Our target is FliJ, a flagellar protein from a bacterium of the FCB group. The site in question lies mostly on helices near the two ends of its chain, where a patch of leucine, valine and alanine side chains is bordered by charged ones.

Here is the target sequence: MAKKFRWRLNTVKKAKERHEDQKQQALGEAQTSQNAEERVLDELQVQRQAQQDRLKSTQSGKLNPIDLQAAHAYISDLTQKIEAQQERVEAARAITQSRRNDLVKAVQENKVLENLRTRDHEAFRKDERKREQAETDEVANRAAHRRQQQDESES

And here is the 73-residue minibinder we began with: PPLSDEAFEELAAALIGTDSVDATEAFVEALSYFENNDGPVSDEDFERYEEILRKAFPDNPDLVERVLKLIRQ

Predicted complex (target, then binder):
Amino acid sequence: MAKKFRWRLNTVKKAKERHEDQKQQALGEAQTSQNAEERVLDELQVQRQAQQDRLKSTQSGKLNPIDLQAAHAYISDLTQKIEAQQERVEAARAITQSRRNDLVKAVQENKVLENLRTRDHEAFRKDERKREQAETDEVANRAAHRRQQQDESES
Amino acid sequence: PPLSDEAFEELAAALIGTDSVDATEAFVEALSYFENNDGPVSDEDFERYEEILRKAFPDNPDLVERVLKLIRQ
Repeated sequence: MAKKFRWRLNTVKKAKERHEDQKQQALGEAQTSQNAEERVLDELQVQRQAQQDRLKSTQSGKLNPIDLQAAHAYISDLTQKIEAQQERVEAARAITQSRRNDLVKAVQENKVLENLRTRDHEAFRKDERKREQAETDEVANRAAHRRQQQDESES
Repeated sequence: PPLSDEAFEELAAALIGTDSVDATEAFVEALSYFENNDGPVSDEDFERYEEILRKAFPDNPDLVERVLKLIRQ
């Protein structure tokens, strides 16, 4: 019956796998947050473009001075919001990059451990083959010794 | 000779407590040396392992000293 490979570093490997999973989750959360901030920026830019288009189509005709002033104030307000939102997007992208760098390091560490695990597993298999061969040789030796004893008793 | 159970457990605990590719590589290199050599640790090999371990664990000199003592036994 073959013995199961029991790696001494299994607890370390499991702890490091949990660390990698945590870094992957943190990256996913940062990506989700970045996507949300980028969506808000896009919505603000669409709103400002729509207001600019409306103003352009009516400048030649029908707006009184109060309505023109209100339209320009609204575009100015959207521009300020867009600038603030661009800063939020940049901050979110920096966080995402930081989490990506963290994950790369965790993956590299786990690769080192997996390479060692493969080496230790191969060494284990070689030792099992040696033990099985030694056990087979011992059985054959006992059978030969028992046969010799039987021949001597019968004479 | 194989790394003693005491040295192994010290380094294993330190690996769990740190996010360091360098510490992991130092540990793997030390294990490979002990498993591939039957003789005593030479002075040159010992100096190399001291350098690797101090670089990998700069904030834990007590750990490094304990492991180096166990390697020298």

Every structure and every change in binding I describe came from computation, not from measurement.

At the outset, the binder's first helix laid F8 against target R8 and L9, and I16 against target V12 and A15. The following loop reached target K16, H19 and K23. From the second helix, F27 met target L9, while T24 and V28 covered target V112, L113 and L116 between them. Each step introduced one or two binder mutations into the best design so far, which I'll call the parent.

We start with L15D and T18V, which together were expected to weaken binding severely. Binder L15, in the first helix, and T18, in the loop, had both made backbone hydrogen bonds to target K16. The variant could not be placed reliably on the target, so there were no new contacts to show which mutation was responsible. The parent stayed.

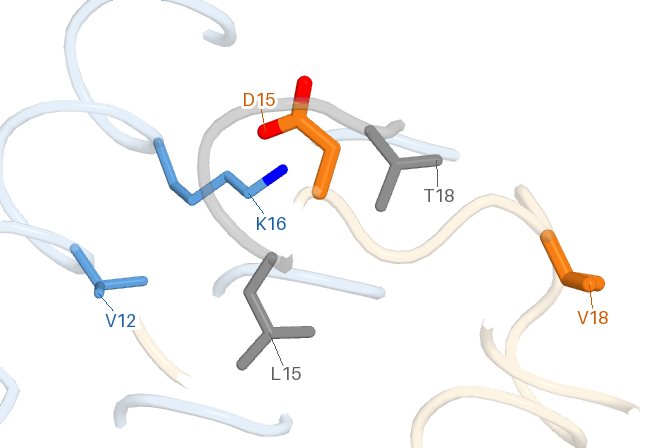
L15D and T18V are overlaid on the parent's pose near target V12 and K16, with old side chains in gray, new ones in orange and target residues in blue. Each close-up shows one of several predicted models, with close polar atoms joined by dashes; the text follows the consensus of the predictions, so the two can differ.

Next came F8D with L15R, and computationally this binder bound far less favorably than the parent. Both mutations put charges on the first helix, one replacing the ring that had rested on target R8 and L9. Aspartate might look like a partner for arginine, but it offers leucine little. No dependable pose emerged, and the pair was dropped.

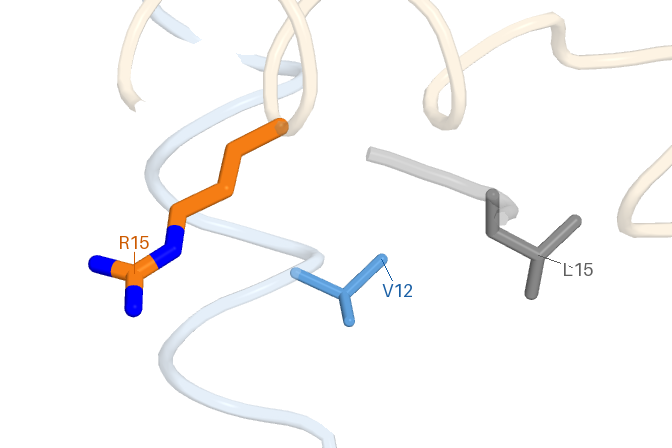
L15R is shown beside target V12, with the variant superimposed on the parent's pose.

Modeling suggested that, upon F8Q and L15M, the binder lost much of its affinity. These were uncharged replacements at the same two positions, yet the binding pose was again uncertain. So added charge was not needed for a large loss, and the missing phenylalanine became a suspect, though it had not been changed alone.

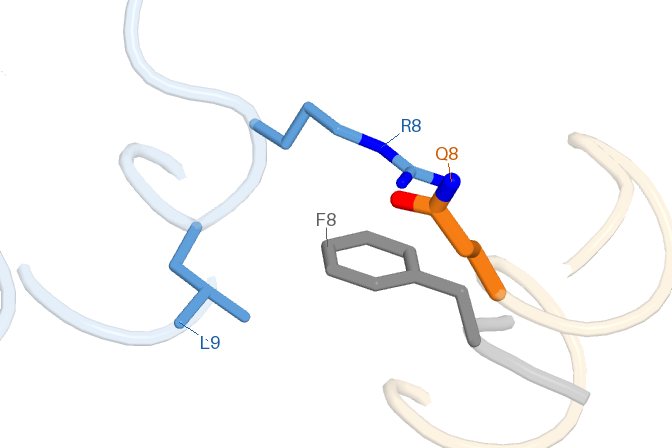
F8Q appears with target R8 and L9, overlaid on the parent's pose.

With F8L and I16V, the predicted affinity fell steeply. Both side chains remained hydrophobic but became smaller, one where the first helix had met target R8 and L9, the other where it had met target V12 and A15. Perhaps they no longer filled the space, although without a trustworthy pose that is only an inference. Neither was kept.

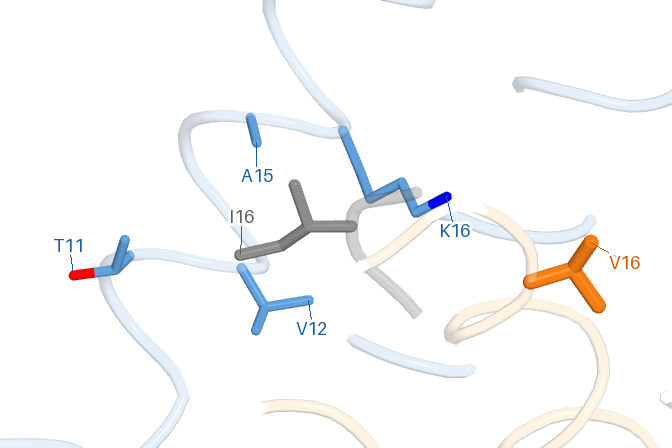
I16V is placed on the parent's pose among target T11, V12, A15 and K16.

The model said that N36D left the interface about as strong as before. Neither asparagine nor aspartate at this position in the binder's second helix made a lasting contact with the target, so the new charge presumably had little to act on. The parent kept its asparagine.

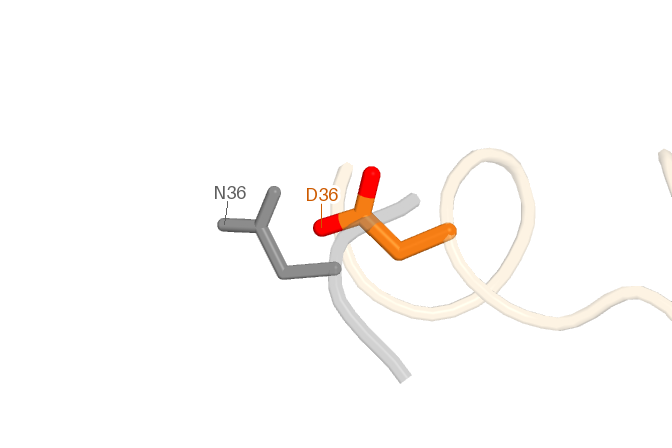
N36D is seen up close, with no target residue near enough to be drawn.

L15G together with T24Y was expected to weaken binding. Binder T24 had nestled against target E109, V112 and L113, hydrogen bonding to the glutamate, while binder L15 had made its backbone bond to target K16. Tyrosine may have been too bulky, and glycine tends to loosen a helix, but the variant's placement was too uncertain to separate those possibilities. Both mutations were discarded.

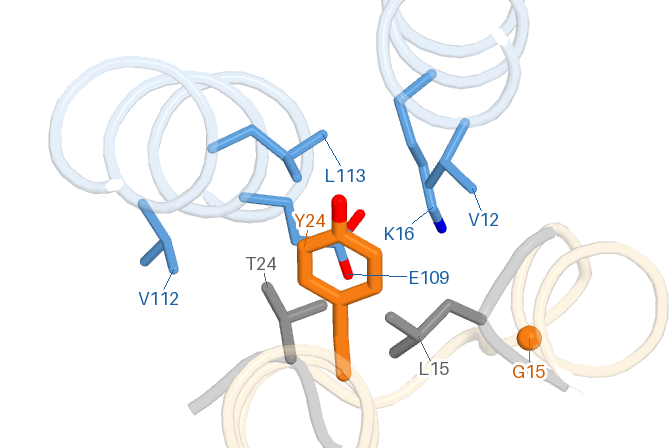
T24Y and L15G are drawn with target V12, K16, E109, V112 and L113.

Computationally, the binder carrying F8L alone bound much less favorably than the parent. Its contacts with target R8 and L9 gave way to no well-defined pose, and this time a single mutation was responsible. Being hydrophobic was evidently not enough. A broad, flat ring probably covers the arginine's long side chain and the neighboring leucine in a way that a smaller, branched group cannot. Binder F8 stayed.

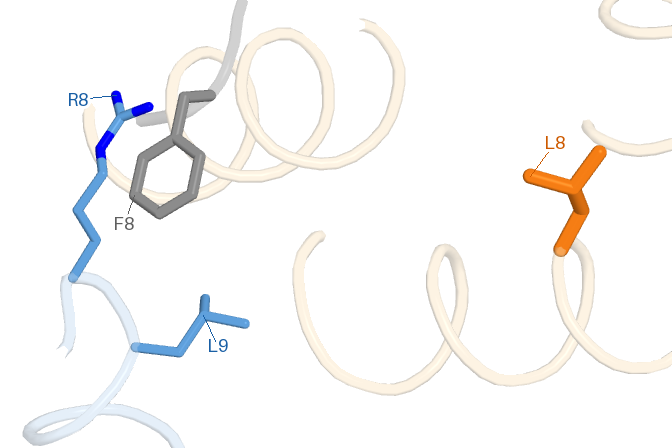
F8L is superimposed on the parent's pose next to target R8 and L9.

Modeling suggested that, upon P1S and D19E, the binder gained affinity. Binder position 1 had no stable target contact before or after. In the loop, D19 had formed a salt bridge with target K23 and a hydrogen bond with target H19, but sat close to the like charge of target E109. Binder E19 kept the salt bridge and shed the other two interactions. Its longer side chain may have eased the repulsion, though I can't exclude a contribution from P1S. This variant became the parent.

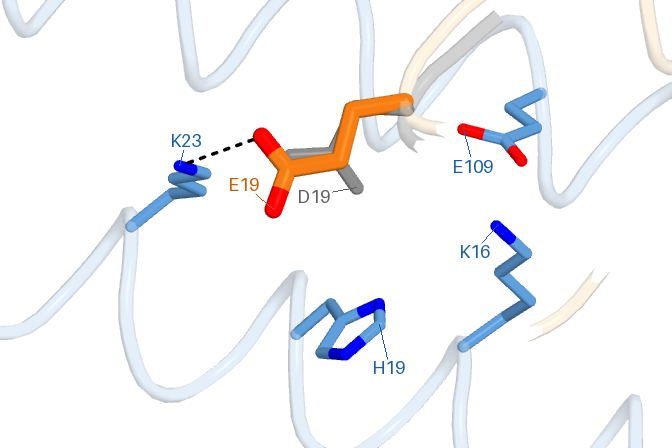
D19E is shown with target K16, H19, K23 and E109.

With V28I, the computed affinity fell. In the binder's second helix, valine had rested against target V112 and L116, and isoleucine touched the same pair, so the contacts alone don't explain the loss. Possibly the fit was already too snug for an extra carbon. The valine was retained.

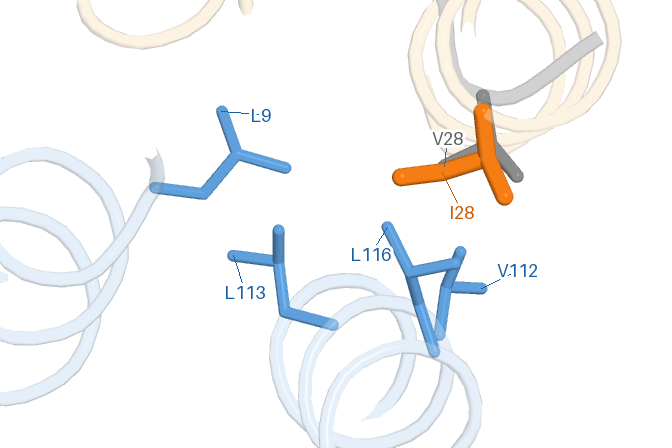
V28I appears among target L9, V112, L113 and L116.

According to the model, T18V with E35D strengthened the interface. In the loop, binder V18 preserved the backbone hydrogen bond to target K16. In the second helix, E35 had lacked a steady partner in this parent, whereas D35 formed a salt bridge with target R8, and binder D5 lost its own bridge to that arginine. The exchange may have helped, but neither mutation was tested alone. Both were carried forward. Notice that T18V had also been in our opening step, which casts suspicion on its companion there, L15D.

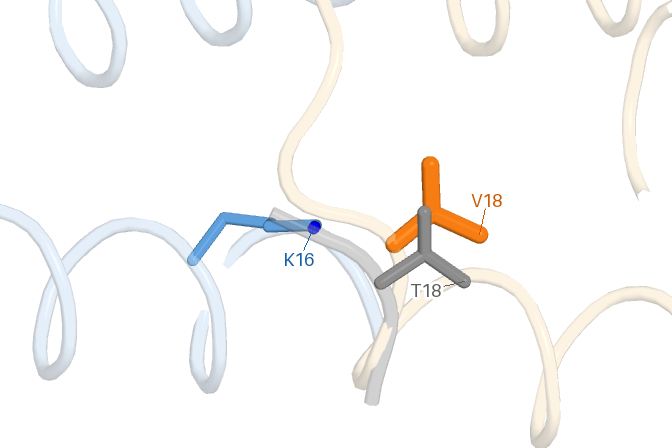
T18V is drawn beside target K16.

L31Y was expected to weaken binding. Binder L31, in the second helix, had only grazed target R8, L9 and L116. Tyrosine settled more fully against target L116, but target R8 switched its salt bridge from binder D35 back to D5. The larger ring may have disturbed the arrangement around that arginine, and the mutation was set aside.

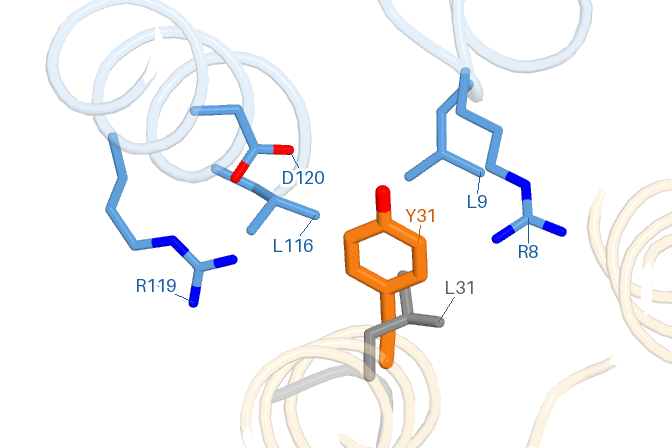
L31Y is shown amid target R8, L9, L116, R119 and D120.

Computationally, the binder carrying L15V and V28I bound far less favorably than the parent. Binder V15 kept the backbone bond to target K16 but lost the contact that leucine had been making with target V12. Binder I28 reached target L113 as well as V112 and L116. Nearby, binder T24 lost target V112, and binder V21 picked up target E109. V28I had already been unfavorable in an earlier parent, and valine's modest taste for helices may have added a cost at position 15. The parent was unchanged.

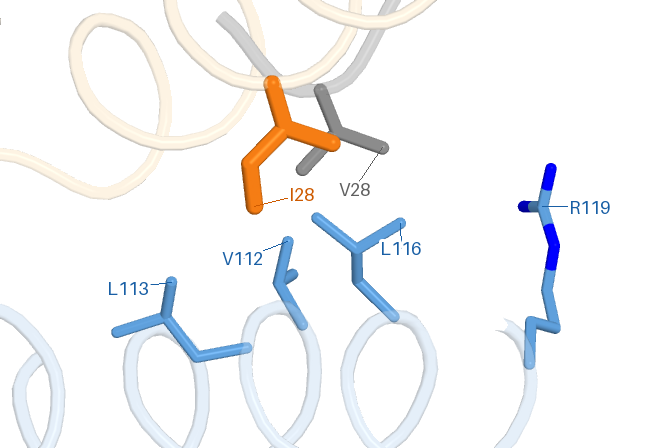
V28I is seen with target V112, L113, L116 and R119.

Modeling suggested that, upon T24R and V28R, the binder suffered a large loss of affinity. Two compact side chains that had covered target V112, L113 and L116 became long and charged, and no reliable complex was predicted. Arginine would probably be hard to fit against that nonpolar patch, and costly to strip of water, even with target E109 nearby. The pair was rejected.

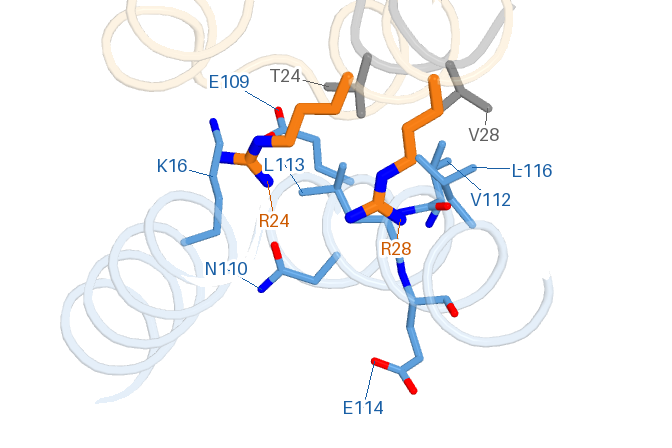
T24R and V28R are overlaid on the parent's pose near target K16, E109, V112, L113 and L116.

With L15H, the predicted affinity rose. Histidine held on to the backbone hydrogen bond with target K16 while giving up leucine's packing against target V12. Elsewhere, binder T24 came against target E109, and binder D35 moved near the like charge of target D120. Those contacts don't readily explain the gain, although a polar ring might suit this border between a valine and a lysine. H15 became part of the parent.

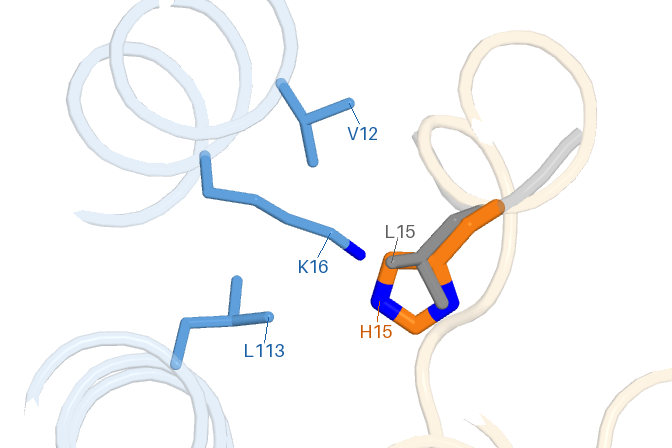
L15H is shown alongside target V12, K16 and L113.

The model said that V21I left the strength of the interface roughly unchanged. Early in the binder's second helix, valine had leaned on target Q108. Isoleucine added packing and a backbone hydrogen bond with target E109, and binder H15 reached target L113. The extra contacts brought no clear predicted benefit, so the parent kept V21.

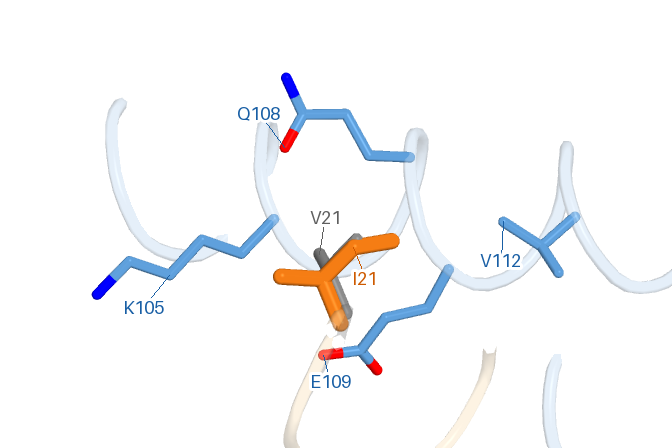
V21I appears with target K105, Q108, E109 and V112.

L31A was expected to weaken binding. Alanine still brushed target L9 and L116 but no longer reached target R8, and the changes spread well beyond it. Binder H15 and I16 lost their backbone bonds to target K16, with H15 instead packing against that lysine and making a different hydrogen bond. Binder T24 lost target L113, while binder V21 gained target K105. I'd infer that L31 helped seat the helices despite its light contact, and it stayed.

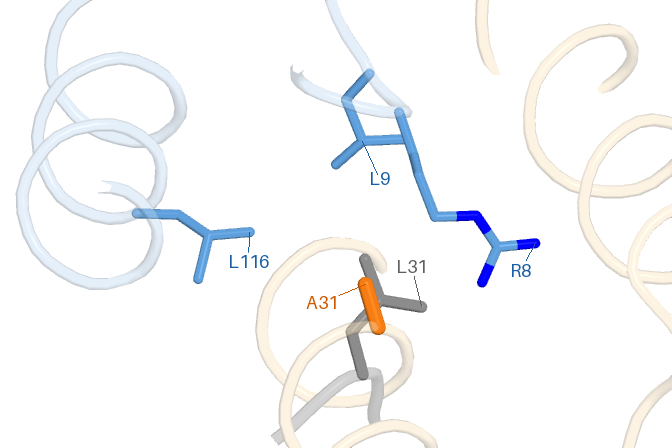
L31A is drawn near target R8, L9 and L116.

Computationally, the binder carrying T24I and D35L bound much less favorably than the parent. One mutation removed the hydroxyl from a residue lying against target E109, V112 and L113. The other removed the charge that had paired with target R8, along with any repulsion from target D120. With no credible pose, I can't divide the blame between these two hydrophobic replacements, and neither was kept.

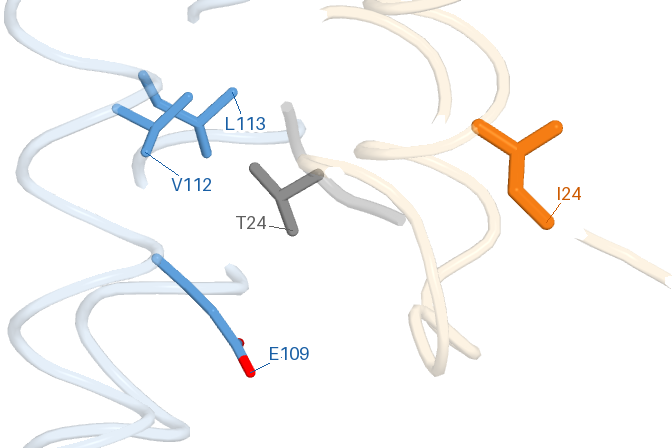
T24I is superimposed on the parent's pose beside target E109, V112 and L113.

The best design overall therefore carried P1S, L15H, T18V, D19E and E35D. It was predicted to bind far better than the starting design, with a confidently modeled interface.

Here is its sequence: SPLSDEAFEELAAAHIGVESVDATEAFVEALSYFDNNDGPVSDEDFERYEEILRKAFPDNPDLVERVLKLIRQ

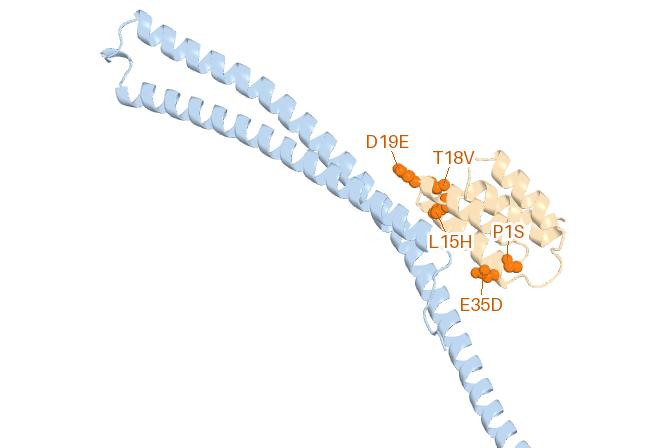
The whole final complex is shown with the target in pale blue, the binder in pale orange and the side chains that differ from the start as orange spheres.

So what does this target want from a binder? The predictions favored a closely fitted, largely nonpolar center: binder F8 on target R8 and L9, binder I16 on target V12 and A15, and the compact T24 and V28 on target V112, L113 and L116. Single mutations supported the aromatic ring at binder position 8, valine over isoleucine at 28, and a medium-sized leucine at 31. The evidence for positions 16 and 24 came only from paired mutations.

Around that center, the predictions favored histidine at binder position 15, with backbone bonds from positions 15, 16 and 18 to target K16. They also favored designs with acidic residues placed to meet the target's positive charges, binder E19 for target K23 and binder D35 for target R8, though each arrived with a second mutation. What they advised against was replacing F8, making L31 much larger or smaller, and crowding the target's nonpolar patch with bulky or charged side chains at binder positions 24 and 28.